Reshaping an antibody against BioD

A histidine on a surface loop, surrounded in the model by the antibody's tyrosines and acidic side chains, was the landmark of this site. It belonged to our target, the ATP-dependent dethiobiotin synthetase BioD from Enterobacterales, an enzyme of biotin synthesis. None of these antibodies was made or tested, so every structure and outcome was a computed prediction.

The target sequence was: MKNCWFITGTDTDAGKTVATCGLLQAAAQRGWRAAGYKPVASGAEMTAEGLRNRDGLLLQRYSLSGLHYAEINPLTFAEATSPHIVSQAENRPVTAQAMSAGLQHLKTKADWIAVEGAGGWFTPLGEGFLYPEWVIREQLPVILVVGMKLGCINHALLTAEAIQASGQVLAAG

The starting antibody Fv was: VH: QVQLVQSGAEVKKPGSSVKVSCKASGYSITADYIHWVRQAPGQGLEWIGYIDLEYGKIEYNQNFKDKATITADESTNTAYMELSSLRSEDTAFYFCARQELALQYWGQGTTVTVSS VL: DIQLTQSPSSLSASVGDRVTMSCKSSQSLSDEDSDVHYLAWYQQKPGKAPKLLIYWNAVLESGVPSRFSGSGSGTDFTLTISSLQPEDIATYYCHQYNDGHTFGGGTKLEIK

The predicted pose of the binder on its target:
């Protein structure tokens, strides 16, 4: 019952969502009740269904049936900037408590969970609150997705070193 | 900007029926649950049921299973609740509410008065 | 059929006081493998619809002042207002959504 993984990348464009959806599909093919979780998302667009982030929609599509969007992505922001900036601007703080409660809720419905990060490993979520602090609190094993961009080796090495220094288990990207 | 606007007050005779509407704006009623809750004068809240159009589910409180019928019309973005065989104890405020993770958005309420 | 009992039925306090009120459930409001509890708290002012304050027992709804908090586990839950304000005059309802939906009878809060 501890099939819960954190998917991070070297930066915003590292292919985290494609990798996460592939993992969800593979878990479902092996008989798991798989769900994606994107606790915090920015750059969402207003749709007929409400405010929606493209990554969140893809995670919902690749998750077990019966999950509503808010269960996949509870903290959704329209402006395409870092979560700590947009959450302050909208007076909608991101808290570890809200992120953890959403994860626990999904554990009642799924037995295999892929948690997709926002941006890179050290993405700020709020004043004095970085994404790794929550990942460490939840004791999530980490999968690092490496994008093929100029400088990707440097970003991958720095990110891998930071993850290992935090004491989290690093799985190959 | 999510808003739920309900139809106006109704005065009905015992034995008749009433249909209360709940029109959503700022989002589609297919996105999440729409619940109905009543509150008799001076009393607490009583859950009636919900409709979930995304996954095709309707659930009722057992006390309302033969009393209430919940429907929706996607083309007008409106949910409905019909009460049949009205009695004086059905006199109440009736609310619709949207559930995302709990009942985050509420309509303004519709008074239904049943009197001879 | 889960029953919710709120206490006290009415409560009077002064501005600035710490206020607590109880909601007790006849059954556990969490699933076997989860610490999340399916309990919400609502504030209702006369003539108005209820307003969500807290969901999953402890998560503060967006736009709700931080003086409100929820705590408890299993069957015993508490809503706390850390420093009562004049605008907090209302009736407060708990709501369970673990198995079906039930509301508590309410706690009416007044300012002395």
């Amino acid at each position: 019952m501890k099939n819960c993984w954190f998917i991070t990348g070297t930066d915003t464009d590292a292919g985290k969502t494609v990798a996460t959806c592939g993992l969800l599909q593979a878990a479902a093919q092996r008989g798991w009740r798989a769900a994606g979780y994107k606790p915090v998302a920015s750059g969402a667009e207003m749709t007929a269904e409400g405010l929606r982030n493209r990554d969140g929609l893809l995670l919902q599509r690749y998750s077990l049936s019966g999950l509503h969007y808010a269960e996949i992505n509870p903290l959704t922001f329209a402006e395409a900037t870092s979560p700590h900036i947009v959450s302050q601007a909208e007076n909608r703080p991101v808290t570890a408590q809200a992120m953890s409660a959403g994860l626990q809720h999904l554990k009642t419905k799924a037995d295999w969970i892929a948690v997709e990060g926002a941006g890179g490993w050290f993405t700020p979520l709020g004043e004095g609150f970085l994404y790794p602090e929550w990942v460490i609190r939840e004791q999530l094993p980490v999968i690092l997705v490496v994008g093929m961009k100029l400088g990707c080796i440097n970003h991958a090495l720095l990110t891998a070193e930071a993850i290992q220094a935090s004491g989290q288990v690093l799985a190959a990207g | 900007q999510v808003q739920l606007v309900q139809s106006g007050a109704e005065v009905k005779k015992p034995g008749s029926s009433v249909k209360v509407s709940c029109k959503a704006s700022g989002y589609s009623i297919t996105a999440d649950y729409i619940h109905w809750v009543r509150q008799a004068p001076g009393q607490g809240l009583e859950w009636i049921g919900y409709i979930d159009l995304e996954y095709g589910k309707i659930e009722y409180n057992q006390n309302f299973k033969d009393k209430a019928t919940i429907t929706a019309d996607e083309s007008t973005n409106t949910a409905y609740m019909e009460l049949s065989s009205l009695r004086s104890e059905d006199t109440a405020f009736y609310f619709c509410a949207r559930q995302e993770l709990a009942l985050q958005y509420w309509g303004q309420g519709t008074t239904v008065t049943v009197s001879s | 059929d889960i029953q919710l009992t709120q206490s006290p039925s009415s409560l009077s306090a002064s501005v600035g006081d710490r206020v607590t009120m109880s909601c007790k459930s006849s059954q556990s409001l969490s699933d076997e493998d989860s610490d999340v509890h399916y309990l919400a708290w609502y504030q209702q002012k006369p003539g108005k619809a209820p307003k969500l304050l807290i969901y999953w027992n402890a998560v503060l709804e967006s736009g709700v002042p931080s003086r409100f908090s929820g705590s408890g586990s299993g069957t015993d839950f508490t809503l706390t207002i850390s420093s009562l304000q004049p605008e907090d005059i209302a009736t407060y309802y708990c709501h369970q959504y673990n198995d079906g939906h039930t509301f508590g009878g309410g706690t009416k809060l007044e300012i002395k």

I'll label antibody residues heavy or light, numbered sequentially along each chain. At the start, heavy D32, Y33, D52, E54 and Y55 gathered around that histidine, target H68. Heavy CDR1 also reached target A48 and E49, while the light chain lay along a target helix from A98 to T108. Each candidate was built on, and compared with, the best so far, which I'll call the working design.

1. I'd call light W56F a predicted winner for binding the target. In light CDR2, the tryptophan had rested against target A101, G102 and H105, and phenylalanine kept A101 and H105. Elsewhere, heavy Y55 gained a hydrogen bond to the target G66 backbone, and light S34 lost one to the target Q104 backbone. Perhaps the smaller ring sat more comfortably on the helix. This became the working design.

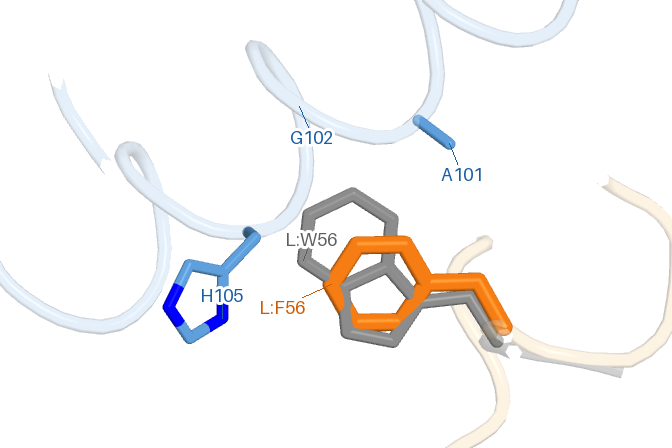
Light W56F, with the old side chain in gray, the new one in orange, and target A101, G102 and H105 in blue. Throughout, dashed lines are the polar contacts of just the one model drawn; a bond that most other predictions lack is treated as absent in the text.

2. Under heavy Y27K, T30K and Y55L with light V36W, predicted binding was far worse. Heavy Y27 had leaned on target E49, heavy T30 had grazed it, and light V36 had touched target Q104. Heavy Y55 had covered target G66 through H68 and hydrogen-bonded to that loop's backbone. No reliable pose emerged, so losing this tyrosine was only one plausible cause.

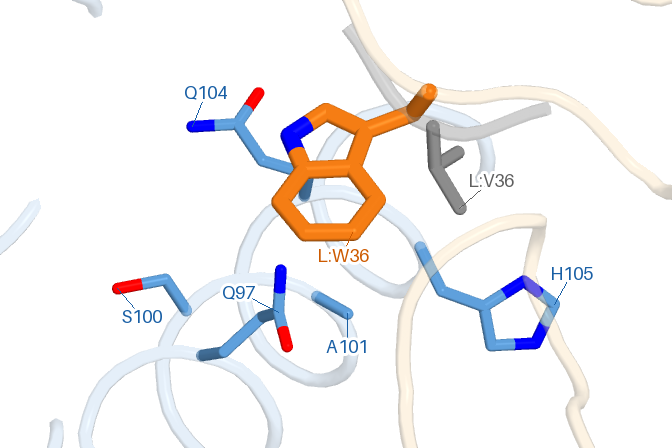
Light V36W, overlaid on the working design's pose, near target Q97, A101, Q104 and H105.

3. My summary for heavy S28L was a neutral change in the prediction. This CDR1 residue hydrogen-bonded to target A48 backbone to backbone, which leucine could do as well as serine. Leucine kept the contact with target E49 and added packing against A48, while heavy Y55 lost its bond to target G66. Serine stayed.

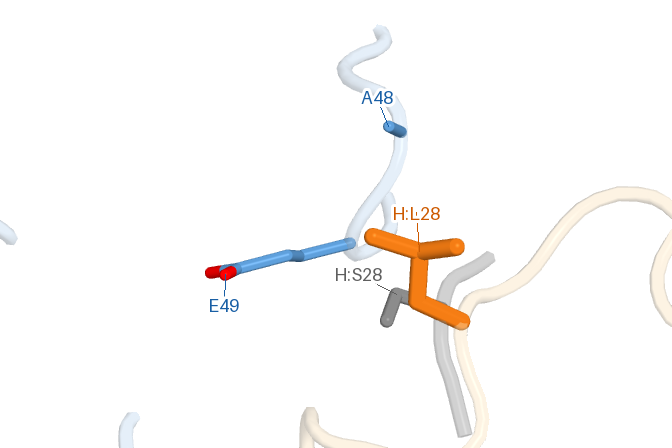
Heavy S28L beside target A48 and E49.

4. I counted light S34L a winner for predicted binding. The serine, in light CDR1, had only brushed target Q104 and T108, whereas leucine settled against K107 and T108. A lysine's long carbon stem and a threonine's methyl group offer nonpolar surface, which probably suited leucine. The change was carried forward.

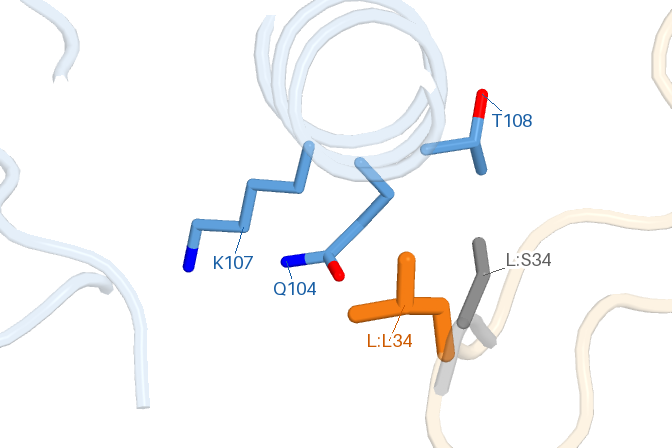
Light S34L with target Q104, K107 and T108.

5. Under heavy S28M, modelled binding was essentially unaffected. Methionine preserved the backbone hydrogen bond to target A48 and moved its packing from E49 to A48. With serine, leucine and methionine faring alike, I inferred that the main chain mattered more here than the side chain. The working design stood.

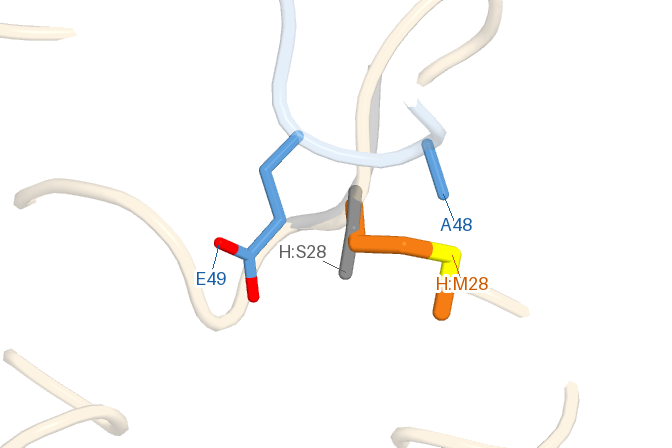
Heavy S28M next to target A48 and E49.

6. The summary for heavy Y27T, S28M and T30S with light N98L was a predicted improvement. Heavy Y27 had by now only skimmed target A48 through G50, but threonine hydrogen-bonded to the E49 backbone. Heavy M28 kept its backbone bond and lay against target A48 and E49. Heavy S30 gave up a faint touch on E49, light position 98 in CDR3 had no lasting contact either way, and light V59 lost contact with target Q97. The new hydrogen bond was an attractive explanation, though this candidate alone could not assign credit. All four changes entered the working design.

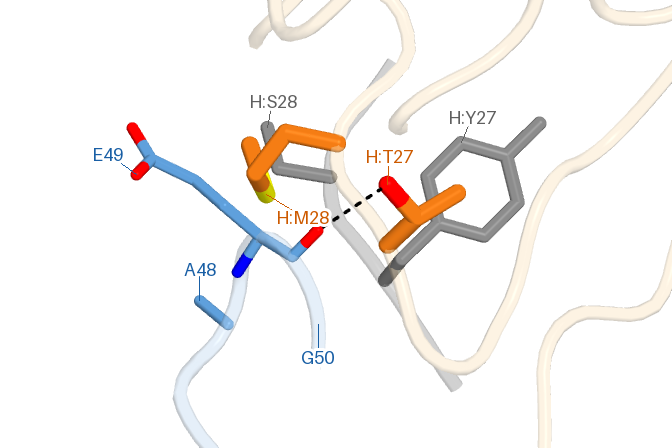
Heavy S28M and Y27T alongside target A48, E49 and G50.

7. I'd call heavy D32Q and Y33Q with light D35Q and V59M a loser for predicted binding, by a wide margin. Both heavy residues had pressed against target H68, light D35 had grazed target Q104, and light V59 had sat on target A98. The candidate could not be placed with confidence. Disturbing the histidine's neighbours may have hurt, but the light changes could have contributed too.

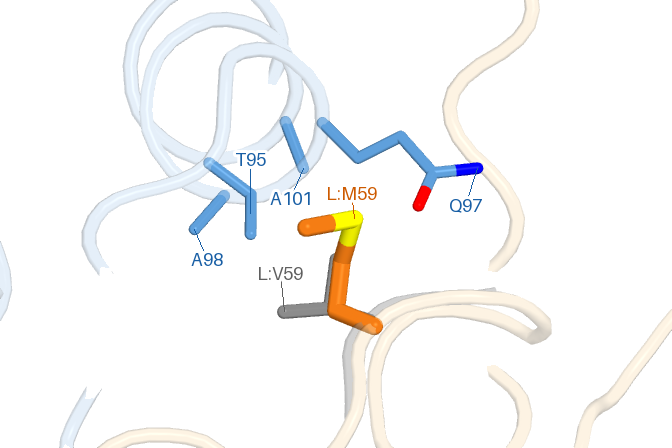
Light V59M, superimposed on the working design's pose, with target T95, Q97, A98 and A101.

8. Under heavy L101H, computed binding was far worse. This CDR3 leucine had nestled against target A70 and E71, in a helix just past H68, and with histidine there was no dependable pose. Because the change came alone, the loss belonged to this position. A flat, polar ring was probably a poor substitute for a branched hydrocarbon against alanine.

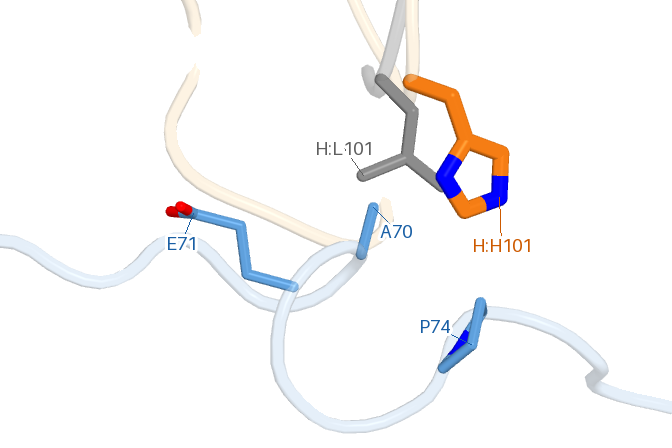
Heavy L101H, laid onto the working design's pose, near target A70, E71 and P74.

9. Taken together, heavy T27Y and M28S with light L34S and F56W amounted to a predicted setback. All four restored starting residues. Heavy position 27 lost its bond to target E49, and heavy 28 its packing on A48. Light 34 left target K107 and T108 to touch and hydrogen-bond with Q104. Light W56 regained target G102, and heavy E54 bonded to target Q60, but these gains apparently did not compensate.

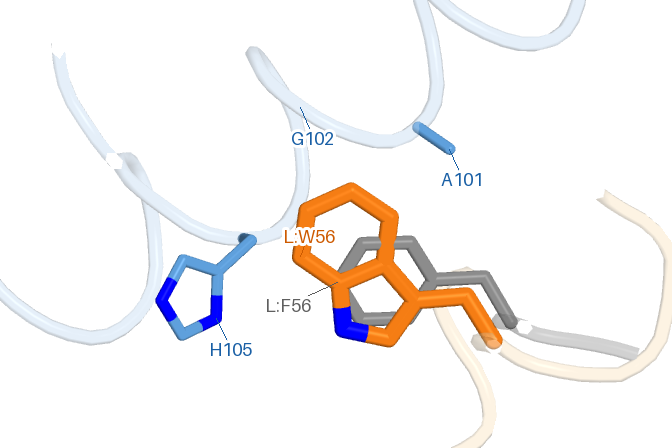
Light F56W against target A101, G102 and H105.

10. I judged heavy G26L, Y33S and D52N with light L34W a major loser for modelled binding. Heavy 33 and 52 let go of target H68, and heavy 26 lost its slight touch on target A48 through G50. The pose shifted, breaking the hydrogen bonds of heavy T27 and M28. Light W34 landed on target W5, L23 and I143 instead of K107 and T108. I read that hydrophobic contact as a symptom of a displaced antibody, with no single change clearly responsible.

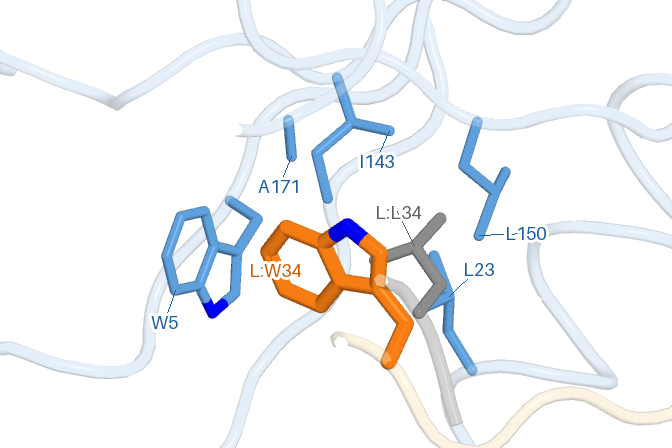
Light L34W, with the working design laid onto the candidate's pose, among target W5, L23 and I143.

11. Under heavy Y33F, D52K and E100D with light S62Q, binding was expected to be far worse. Heavy Y33 had flanked target H68 and heavy D52 had hydrogen-bonded to it. Heavy E100 had just reached target A70, and light S62 had rested on target R92. No trustworthy pose remained. Lysine cannot accept a hydrogen bond as aspartate can, making heavy D52K a suspect, though it was never tried alone.

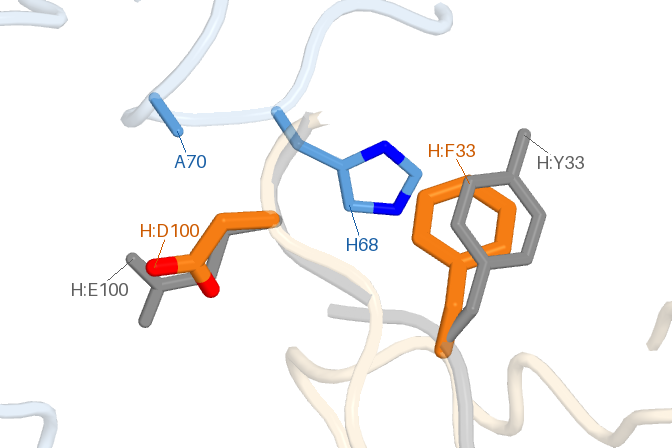
Heavy Y33F and E100D, overlaid on the working design's pose, with target H68 and A70.

12. My summary for light Y38S was a setback in predicted binding. This CDR1 tyrosine had both lain against target H105 and hydrogen-bonded to it. Serine made no steady contact, presumably because its hydroxyl could not reach without the ring. Heavy E54 picked up a bond to target Q60, but that did not make up the difference, and the tyrosine stayed.

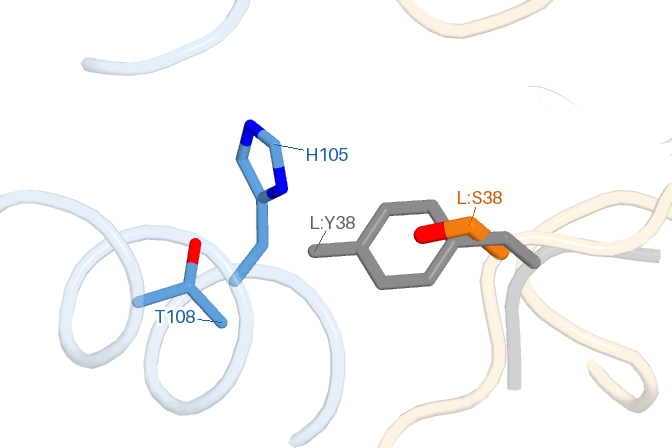
Light Y38S near target H105 and T108.

13. I'd call heavy T27Y a loser for computed binding. Tyrosine gave up the hydrogen bond to the target E49 backbone and merely brushed A48 and E49, while neighbouring heavy M28 lost its packing on E49. This reversal isolated one change from candidate 6 and supported a contribution from threonine, whose short side chain probably suited a close approach to the loop.

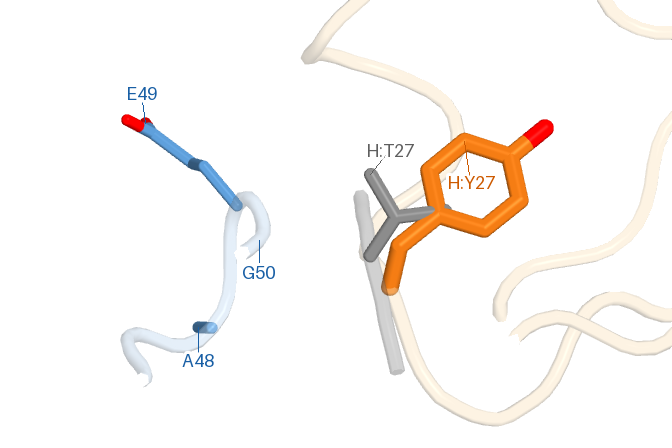
Heavy T27Y beside target A48, E49 and G50.

14. Under heavy A31S and E54G with light L34S and F56W, predicted binding was worse. Heavy 31 still touched target E49, and heavy 54 lost only marginal contacts with target Q60 and H68. Light S34 traded packing on target K107 and T108 for a bond to the Q104 backbone, and light W56 again added target G102. Undoing two earlier gains was the likeliest explanation, although the heavy changes could not be cleared.

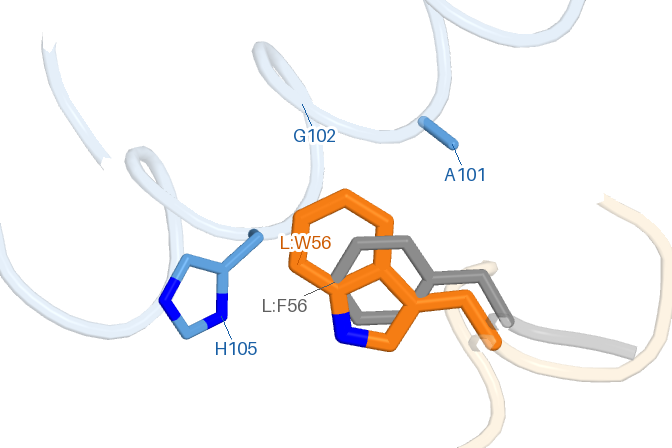
Light F56W with target A101, G102 and H105.

15. The verdict on heavy G26T, Y33K and E54I with light F56Y was a large predicted setback. Heavy G26 and E54 had made only glancing contacts, whereas heavy Y33 had leaned on target H68, and light F56 on target A101 and H105. The model offered no convincing pose to explain the loss. Every candidate that altered heavy Y33 had fared badly, but always with other changes alongside.

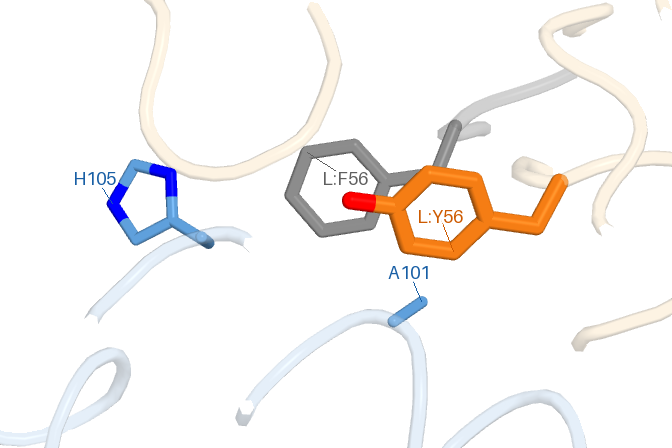
Light F56Y, superimposed on the working design's pose, beside target A101 and H105.

16. I counted heavy Y55R a severe loser for predicted binding. The CDR2 tyrosine had spread across target G66, L67 and H68 and hydrogen-bonded to the L67 backbone. Arginine held only G66, by packing and a bond to its backbone, and brought positive charge close to target K109. Lost ring packing and charge repulsion probably outweighed new hydrogen bonds to H68 from heavy D32 and the heavy A31 backbone.

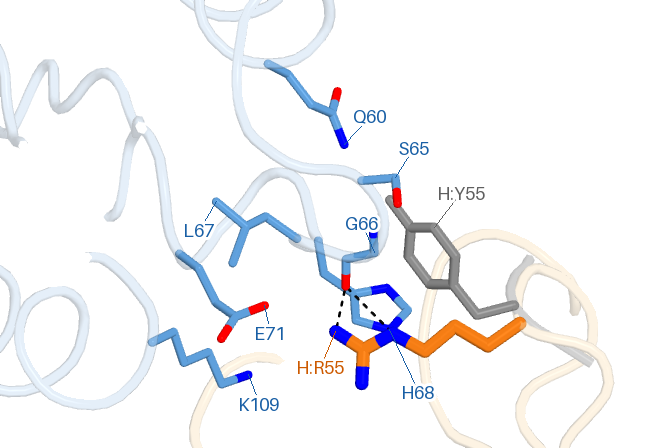
Heavy Y55R among target G66, L67, H68 and K109.

The best design overall was candidate 6, predicted to bind far better than the start, with a confidently modelled interface. It carried heavy Y27T, S28M and T30S, and light S34L, W56F and N98L.

Its sequence was: VH: QVQLVQSGAEVKKPGSSVKVSCKASGTMISADYIHWVRQAPGQGLEWIGYIDLEYGKIEYNQNFKDKATITADESTNTAYMELSSLRSEDTAFYFCARQELALQYWGQGTTVTVSS VL: DIQLTQSPSSLSASVGDRVTMSCKSSQSLSDEDLDVHYLAWYQQKPGKAPKLLIYFNAVLESGVPSRFSGSGSGTDFTLTISSLQPEDIATYYCHQYLDGHTFGGGTKLEIK

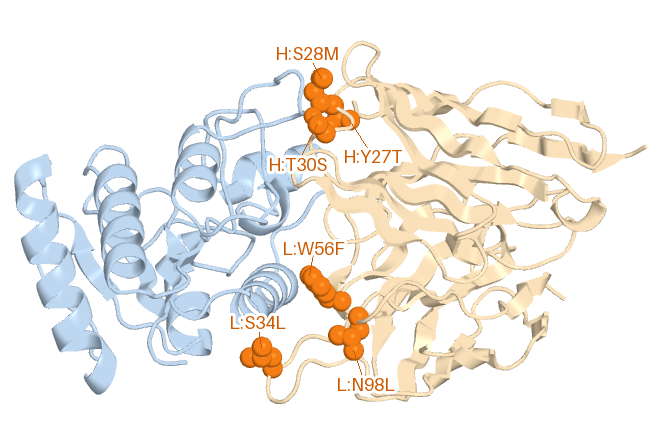
The whole final complex, with the target in pale blue, the antibody in pale orange, and side chains that differ from the start as orange spheres.

So what did this target want? On the heavy chain, the predictions favored tyrosine at 55 across target G66 through H68, nonpolar leucine at 101 against target A70 and E71, and a small hydrogen-bonding threonine at 27 for the target E49 backbone. Heavy 28 bonded through its backbone and tolerated every side chain tried. Keeping heavy D32, Y33 and D52 around target H68 also looked prudent, though that evidence came only from combined changes.

On the light chain, the predictions favored leucine at 34 against target K107 and T108, tyrosine at 38 to reach target H105, and phenylalanine over tryptophan at 56 against target A101 and H105. They argued against shortening light 38 to serine, returning a bulky tyrosine to heavy 27, putting a polar ring at heavy 101, or placing a positive charge at heavy 55 near target K109.